Interviewer: A cysteine sits in a loop at this site, with several arginines nearby. The target is arsenate reductase from Pseudomonadota, and the starting design is a 92-residue minibinder.

Target: MDVTIWHNPACSNSRGALKLIRDAGFEPVVIDYLGNPPDAATLRQVLAESRLHAQELVRSKEALFAELGLDGADDATLLAAMSEHPRLINRPVVRTAKGTRLCRPPETVLEIL

Starting binder: SYEYDGYGIYVYSDGKDGKYVVASVDVLTDPNKPILVFDVYDKNDNDLDFDGFVLQIGDEKFTEEMKEKIKEKYPDEIEEVAKKTLKAYRAR

A model of the two together, with the target as the first chain:
């Protein structure tokens, strides 16, 4: 089964999810989403697949979130901001044939393996 | 939360402002490119989950960005933790 993880090695949730994927016997495609960011179409697909609203995918803890005045912004505004500034994308996003999840906490990944 | 995950060894700071740093070596991202990673926790063991940082193994200089991200109160403690972690990793 193909597994993809949008990974940030600086993030403990991202490292934790990666470990759980490999402990389950899968070798994921590891995406450096900060260096190779998803486009807007991919972000829309992820939102649809995960049934998340953009507010749930955006990393509101980033200083940039407040600097851009994104509190209370609509989905289109948040999606555009995440497309332009990939550090606003919360992590890790994991995609499999069984679904797509934002794995915070990391154990959420077990739902789709 | 201060047990190592992977090849690293980590050390508490005494939490003079209630924060501590855990350093480890991540080999999960790319087994051919080990990196030194740092996690920051508050006095209640909450992962602060803000912009962490990584160092390529072999680049042991600390940047001003790294010091700024972890509050400048503990620059020497962070460097000490990194050096201990790298020493333990290299001894394996």
């Amino acid at each position: 089964m193909d597994v993809t993880i949008w990974h940030n090695p600086a993030c403990s949730n991202s490292r934790g999810a990666l470990k759980l994927i490999r402990d389950a016997g899968f070798e994921p495609v590891v995406i450096d989403y900060l260096g190779n960011p998803p486009d807007a179409a991919t972000l829309r697909q992820v939102l649809a697949e995960s049934r998340l609203h953009a507010q749930e995918l955006v990393r509101s803890k980033e200083a940039l979130f407040a600097e851009l005045g994104l509190d209370g912004a609509d989905d289109a505004t948040l999606l555009a901001a995440m497309s332009e500034h990939p550090r606003l994308i919360n992590r890790p996003v994991v995609r499999t044939a069984k679904g797509t999840r934002l794995c915070r906490p990391p154990e959420t990944v077990l739902e789709i393996l | 939360s201060y047990e190592y995950d992977g090849y690293g060894i980590y050390v508490y700071s005494d939490g003079k402002d209630g924060k501590y740093v855990v350093a480890s070596v991540d080999v999960l991202t790319d087994p051919n490119k080990p990196i030194l990673v740092f996690d920051v926790y508050d006095k209640n063991d909450n992962d602060l989950d803000f912009d962490g940082f990584v160092l390529q193994i072999g680049d042991e200089k600390f940047t001003e960005e790294m010091k700024e991200k972890i509050k400048e109160k503990y620059p020497d403690e962070i460097e000490e933790v990194a050096k201990k972690t790298l020493k333990a990793y290299r001894a394996r």

Designer: Every structure and binding change we discuss is computed from modelled interfaces, and none is measured. Each variant is compared with the running best, initially the starting design.

Interviewer: Binder loop residue Asp49 forms salt bridges with the target's Arg59, Arg91 and Arg104, plus a backbone hydrogen bond to Arg59. What is the expected effect of Asp49→Tyr?

Designer: It is expected to diminish binding sharply, and no reliable complex emerges. A bulky, neutral ring probably cannot replace a small carboxylate among those positive charges.

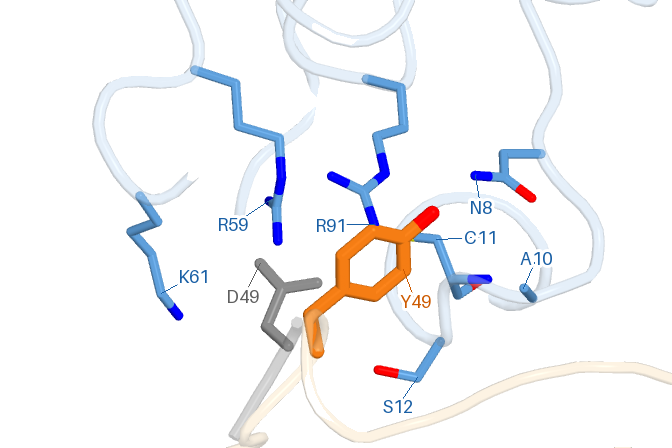
Asp49→Tyr overlaid on the earlier pose near target Cys11, Arg59, Lys61 and Arg91, with the old side chain gray, the new one orange and target residues blue. These views use one predicted model apiece and draw its polar contacts as dashes; a bond that most other predictions lack is treated as absent in the text.

Interviewer: Next door, Phe50 only grazes the target's Arg59. Would Phe50→Ala give me a better binder?

Designer: No, an equivalent one is predicted, so Phe50 stays. Alanine also grazes Arg59, suggesting the ring adds little there.

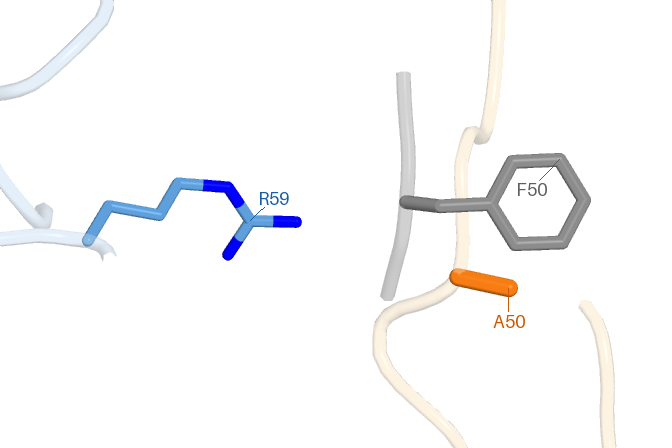
Phe50→Ala beside target Arg59.

Interviewer: Binder loop residue Leu28 rests against the target's Leu18 and Lys19, with a backbone hydrogen bond to Arg22. Is Leu28→Asp expected to increase affinity?

Designer: Yes, an increase is expected, and this becomes the running best. Aspartate keeps the Leu18 contact and the hydrogen bond, though not the Lys19 contact in this model. No salt bridge appears; a polar side chain may simply suit this charged stretch of helix better.

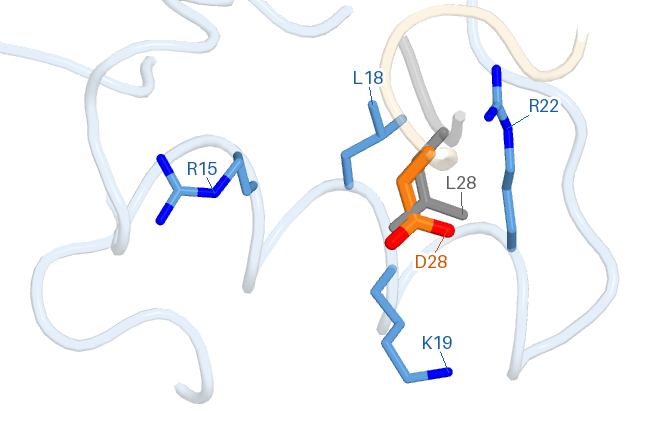
Leu28→Asp with target Arg15, Leu18, Lys19 and Arg22.

Interviewer: Pro75, in the binder's first helix, has no lasting contact with the target. Is Pro75→Glu predicted to strengthen or weaken binding?

Designer: It is predicted to strengthen it, and the swap is carried forward. Glu75 makes no lasting contact either, but binder Pro31 now meets target Arg22, Asp49 gains a backbone hydrogen bond to Lys61, and Asp51 meets Ala10. The effect looks indirect, perhaps through how the binder sits.

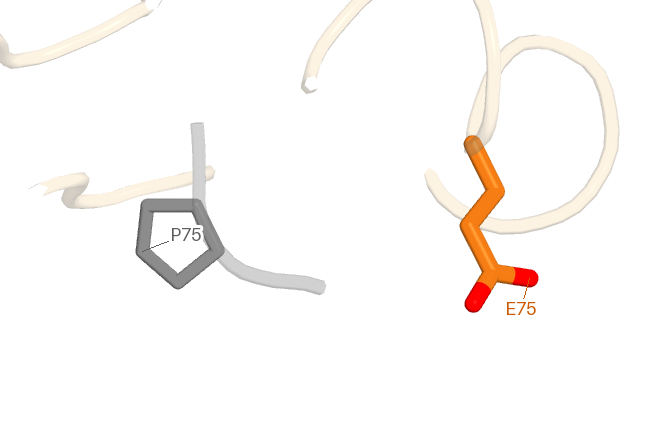
Pro75→Glu, with the old binder overlaid on the new pose and no target residue close enough to draw.

Interviewer: Binder loop residue Asp51 hydrogen-bonds to the target's Asn8, touches Ala10 and pairs with Arg91, but lies near the like-charged Glu62. What should I expect from Asp51→Trp?

Designer: Binding is expected to fall steeply. Tryptophan lies against target Asn8, Leu34, Glu62 and Arg87, without the hydrogen bond or salt bridge. Those polar links seem to be worth more than added surface and relief from repulsion.

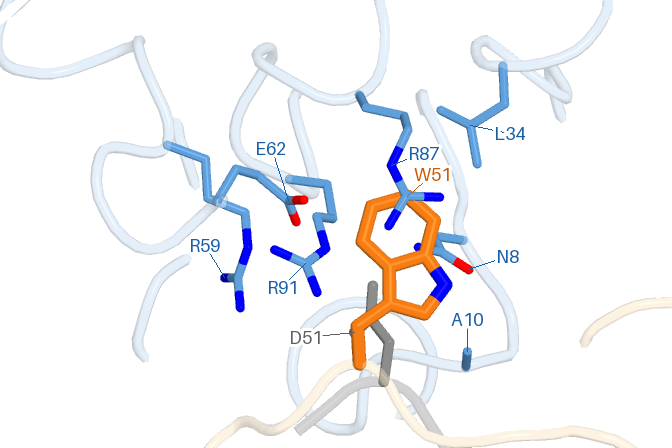
Asp51→Trp among target Asn8, Leu34, Glu62, Arg87 and Arg91.

Interviewer: Tyr4, in a binder loop, has no consistent target contact at this stage. Would Tyr4→Asp make a better binder?

Designer: No, the prediction is an equivalent binder, and Tyr4 stays. Aspartate finds no partner either, so extra negative charge apparently does not help by itself.

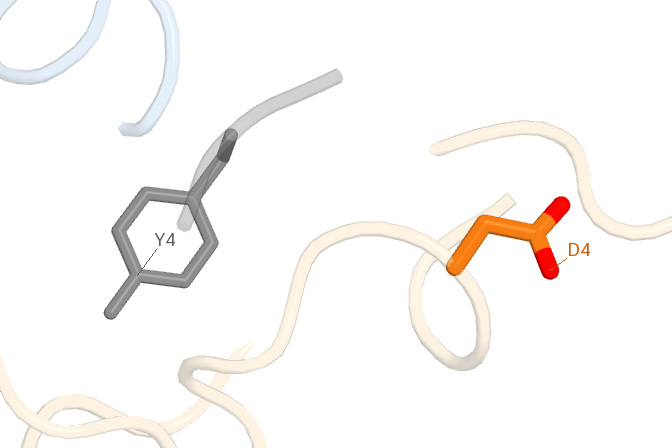
Tyr4→Asp, with the old binder overlaid on the new pose and no target residue within drawing range.

Interviewer: Binder loop residue Leu48 makes a backbone hydrogen bond to the target's Lys61. Is Leu48→Phe expected to raise affinity?

Designer: No change is expected, so it is not kept. Phenylalanine loses that bond and just brushes target Asn13. Binder Asp49 gains contact with Lys61 and Gly52 a backbone hydrogen bond with Ala10, while Asp47 loses its hydrogen bond to Ser12 and Asp51 its bond to Asn8. The gains and losses may cancel.

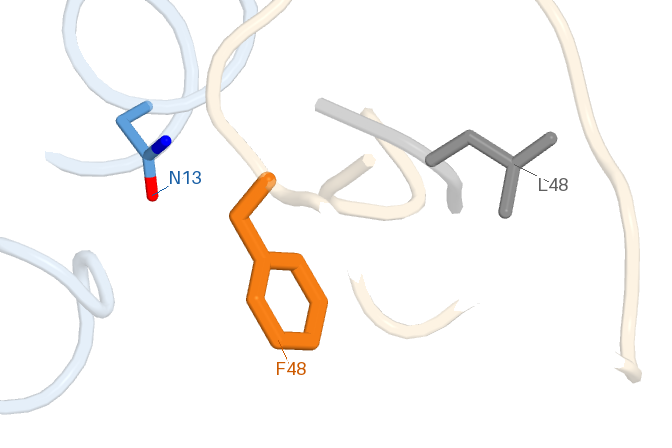
Leu48→Phe near target Asn13, with the old binder overlaid on the new pose.

Interviewer: Binder loop residue Pro31 leans on the target's Arg22. Does Pro31→Leu strengthen or weaken predicted binding?

Designer: It weakens it greatly, leaving no dependable pose. Leucine is also nonpolar, so the missing ingredient may be proline's ring, which restricts the backbone and could hold this loop in shape.

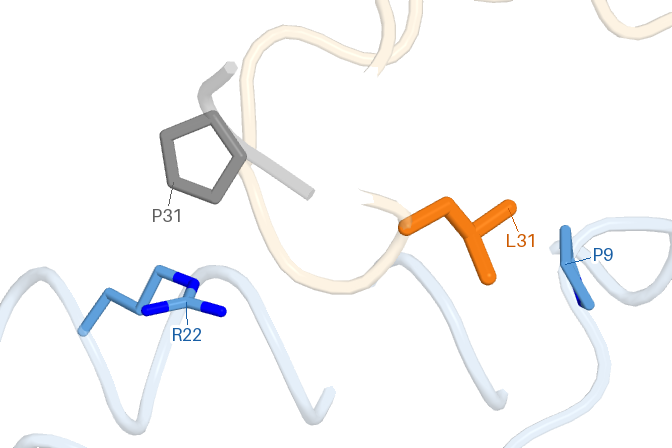
Pro31→Leu overlaid on the earlier pose, with target Pro9 and Arg22.

Interviewer: In the running best, Asp28 touches the target's Leu18 and Lys19 and keeps its backbone bond to Arg22. What is the expected effect of Asp28→Asn?

Designer: Essentially none is expected, and aspartate stays. Asparagine retains those contacts and also lies against Arg22, while binder Asp49 loses its backbone bond to Lys61. Negative charge seems dispensable at position 28.

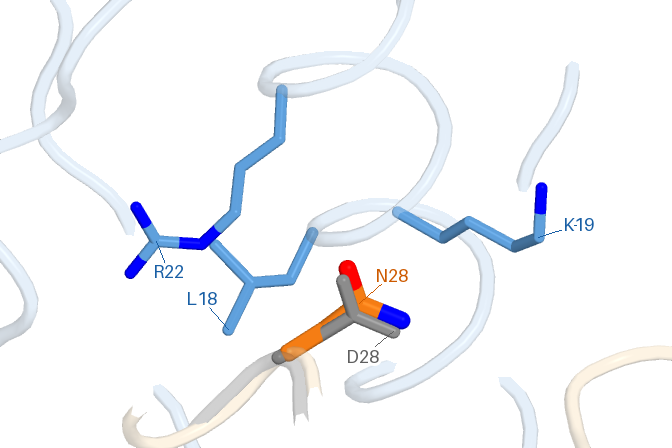
Asp28→Asn with target Leu18, Lys19 and Arg22.

Interviewer: Back to the binder's Pro31, against target Arg22. Would Pro31→Ser give a better binder?

Designer: No, a much worse one is predicted, again without a trustworthy complex. A small polar residue fares as badly as a larger nonpolar one, which points toward proline's particular geometry.

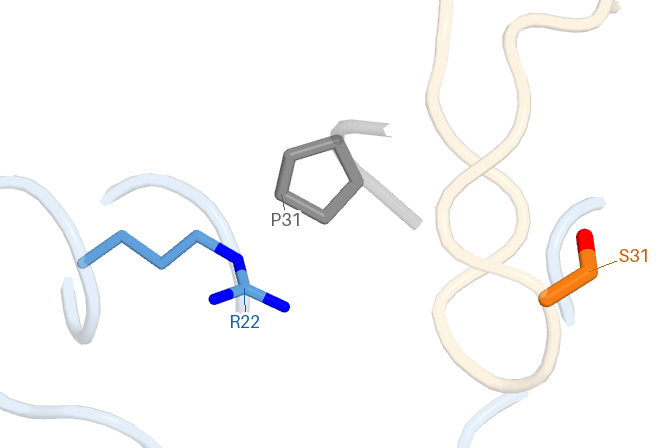
Pro31→Ser overlaid on the earlier pose, beside target Arg22.

Interviewer: Ile35, on the binder's third strand, sits against the target's Pro9. Is Ile35→Ala expected to increase affinity?

Designer: No, it is expected to stay about level, and Ile35 remains. Alanine no longer reaches Pro9, and binder Asp49 loses its backbone bond to Lys61. Neither contact appears essential.

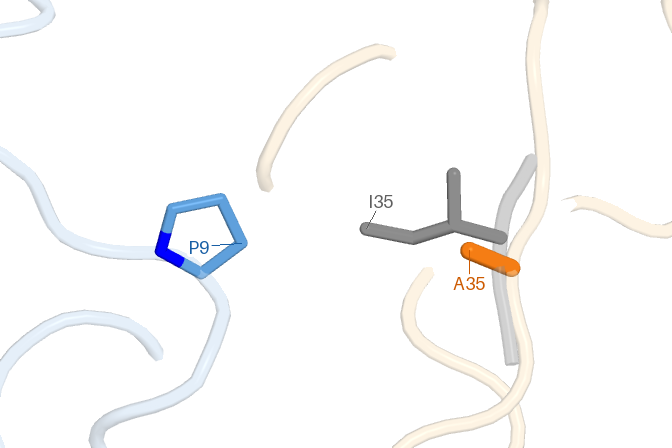
Ile35→Ala beside target Pro9.

Interviewer: Now Gly8→Ile on the binder's first strand comes together with the loop swaps Asp30→Asn, Lys43→Glu and Phe53→Glu. None of the old residues holds a contact with the target. Is binding predicted to strengthen or weaken?

Designer: It is predicted to strengthen, and all four enter the running best. The new residues hold no target contacts either, so the interface doesn't explain it. A more negative binder might suit this positive site, or the fold might be steadier, but no single swap can take the credit.

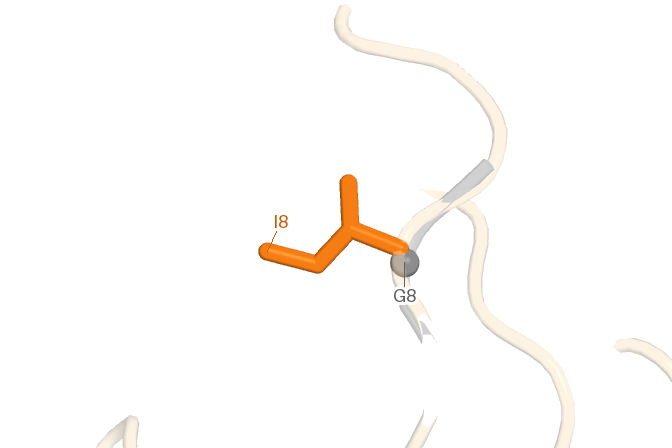
Gly8→Ile, with no target residue close enough to draw.

Interviewer: In that design, binder Leu48 only skims the target's Lys61. What is Leu48→Ala expected to do?

Designer: It is expected to enhance binding, and it is carried forward. Ala48 makes the backbone hydrogen bond to Lys61, while binder Asp49 loses its own backbone bond to that lysine and regains a salt bridge with Arg91. Since phenylalanine brought no benefit earlier, a small side chain may let the loop settle better.

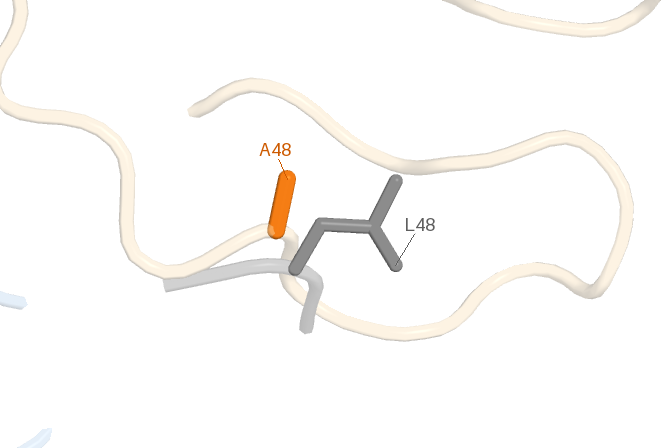
Leu48→Ala, with no target residues drawn.

Interviewer: Another variant combines the loop swaps Tyr2→Glu, Ala48→Val, Asp49→Phe and Arg92→Tyr. Tyr2 touches the target's Ser12, Gly16 and Glu107, and Ala48 bonds to Lys61. Asp49 pairs with Arg59, Lys61, Arg91 and Arg104, and Arg92 grazes Lys61. Would this be a better binder?

Designer: No, a far worse one is predicted, with no credible pose. Losing Asp49 is a plausible cause, given the earlier tyrosine result, but the other swaps could contribute too.

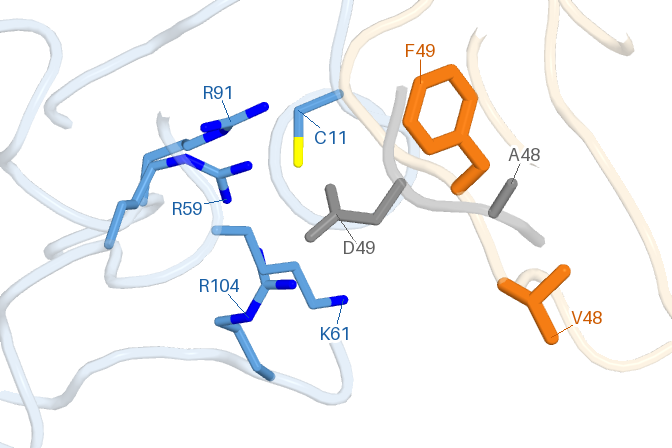
Asp49→Phe and Ala48→Val with target Cys11, Arg59, Lys61, Arg91 and Arg104.

Interviewer: Asp39, on the binder's third strand, forms a salt bridge with the target's Arg15. Is Asp39→Glu expected to increase affinity?

Designer: No, a decrease is expected. The salt bridge survives, but binder Val54 loses contact with target Pro9 and Ala10. The longer side chain may keep the charge pairing at the expense of the nearby fit.

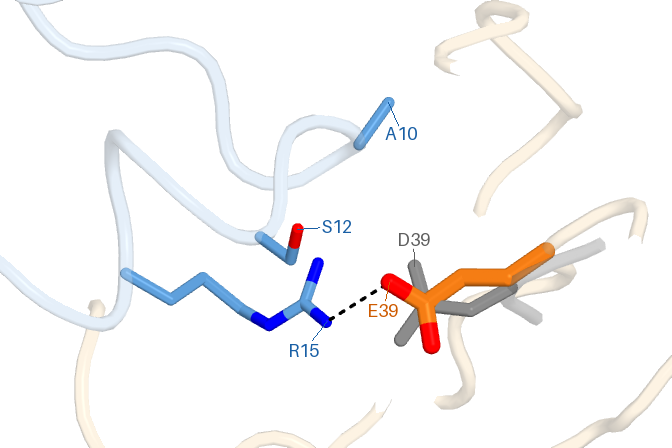
Asp39→Glu with target Ala10, Ser12 and Arg15.

Interviewer: Binder Phe50 now lightly touches the target's Ala10. Is Phe50→Ser predicted to strengthen or weaken binding?

Designer: It is predicted to weaken it. Serine still brushes Ala10, but binder Asp51 loses its hydrogen bond to Asn8 and its contact with Ala10. Alanine was tolerated in the starting design, so losing the ring may not be the whole cause; serine's polarity or the intervening swaps could matter.

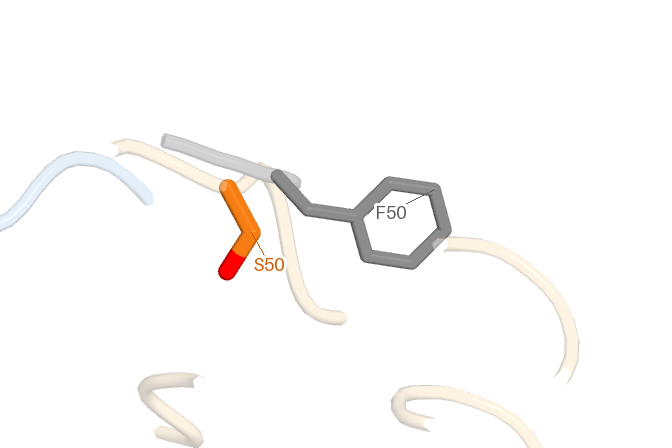
Phe50→Ser, with no target residue within drawing range.

Interviewer: Gly52, in the same binder loop, makes only glancing contact with target Ala10. What is the expected effect of Gly52→Met?

Designer: It is expected to diminish binding. Methionine adds no real contact, while binder Asp28 leaves target Lys19, Ala48 loses its bond to Lys61, and Asp49 loses its salt bridge with Arg91. Glycine may allow a backbone shape that positions its neighbours.

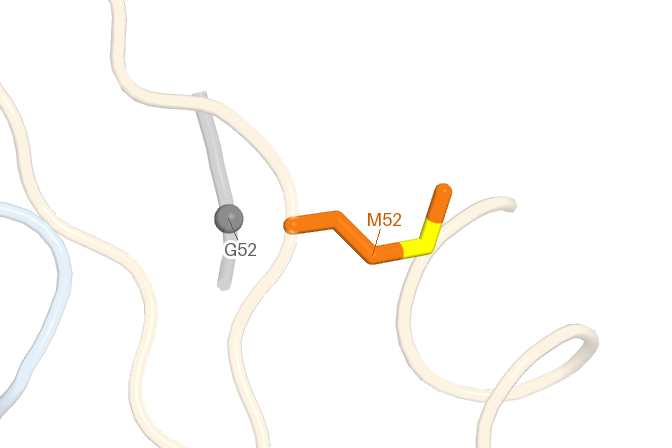
Gly52→Met, with no target residue near enough to show.

Interviewer: Returning to binder Asp39 and its salt bridge with target Arg15, would Asp39→Asn give a better binder?

Designer: No, a worse one is predicted. Asparagine hydrogen-bonds to Arg15 and the backbone of Ala10, but the salt bridge goes, and binder Val54 loses Pro9. Taken with the glutamate result, this suggests that both charge and length matter here.

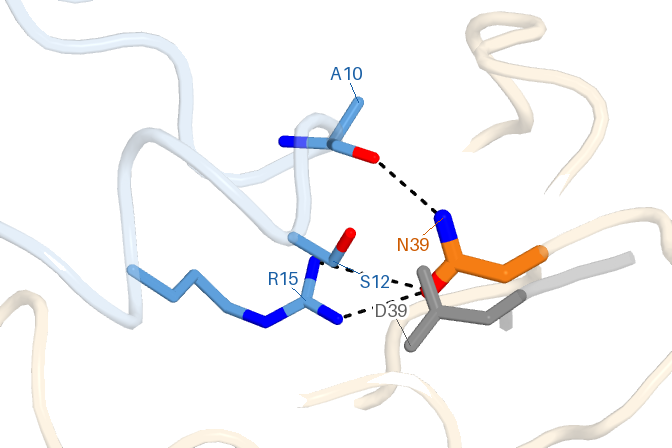
Asp39→Asn with target Ala10, Ser12 and Arg15.

Interviewer: Binder Asp28 still lies against the target's Leu18 and Lys19, with its backbone bond to Arg22. Is Asp28→Gln expected to increase affinity?

Designer: No change is expected, so aspartate stays. Glutamine makes the same contacts. Unlike position 39, this one seems to accept polar residues of differing length and charge.

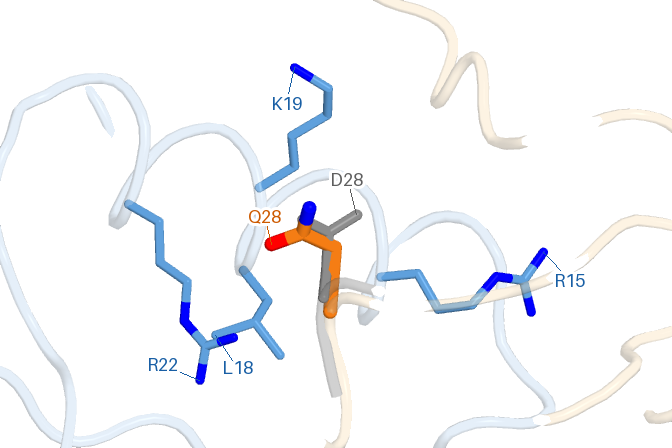
Asp28→Gln with target Arg15, Leu18, Lys19 and Arg22.

Interviewer: Which design comes out best overall?

Designer: The one carrying Gly8→Ile, Leu28→Asp, Asp30→Asn, Lys43→Glu, Leu48→Ala, Phe53→Glu and Pro75→Glu. It is predicted to bind far better than the start, with a confidently modelled interface.

Final binder: SYEYDGYIIYVYSDGKDGKYVVASVDVDTNPNKPILVFDVYDENDNDADFDGEVLQIGDEKFTEEMKEKIKEKYEDEIEEVAKKTLKAYRAR

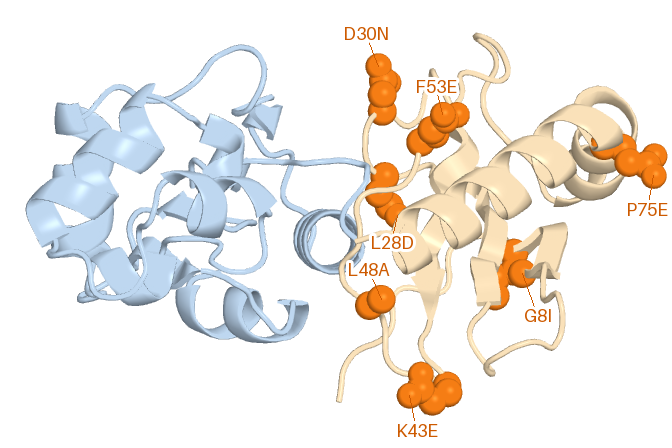
The final complex, with the target pale blue, the binder pale orange and side chains that differ from the start as orange spheres.

Interviewer: So what does this target want from a binder?

Designer: The predictions favor short acidic side chains facing its positive residues. Binder Asp49 sits among target Arg59, Lys61, Arg91 and Arg104, Asp51 links Asn8 and Arg91, and Asp39 pairs with Arg15. Around them, binder Tyr4, Asp26 and Val37 also meet Arg15, Tyr2 covers Ser12, Gly16 and Glu107, Thr29 and Asp47 hydrogen-bond to His7 and Ser12, and Val54 rests on Pro9 and Ala10, although most of these supporting residues are untested on their own.

The predictions also favor loops that present those charges well, with proline at binder position 31, alanine at 48, glycine at 52 and a polar residue at 28. Swaps away from the interface can help, for less clear reasons. What they argue against is putting aromatic rings in place of Asp49 or Asp51, lengthening or neutralizing Asp39, introducing serine at 50, and replacing Pro31 or Gly52.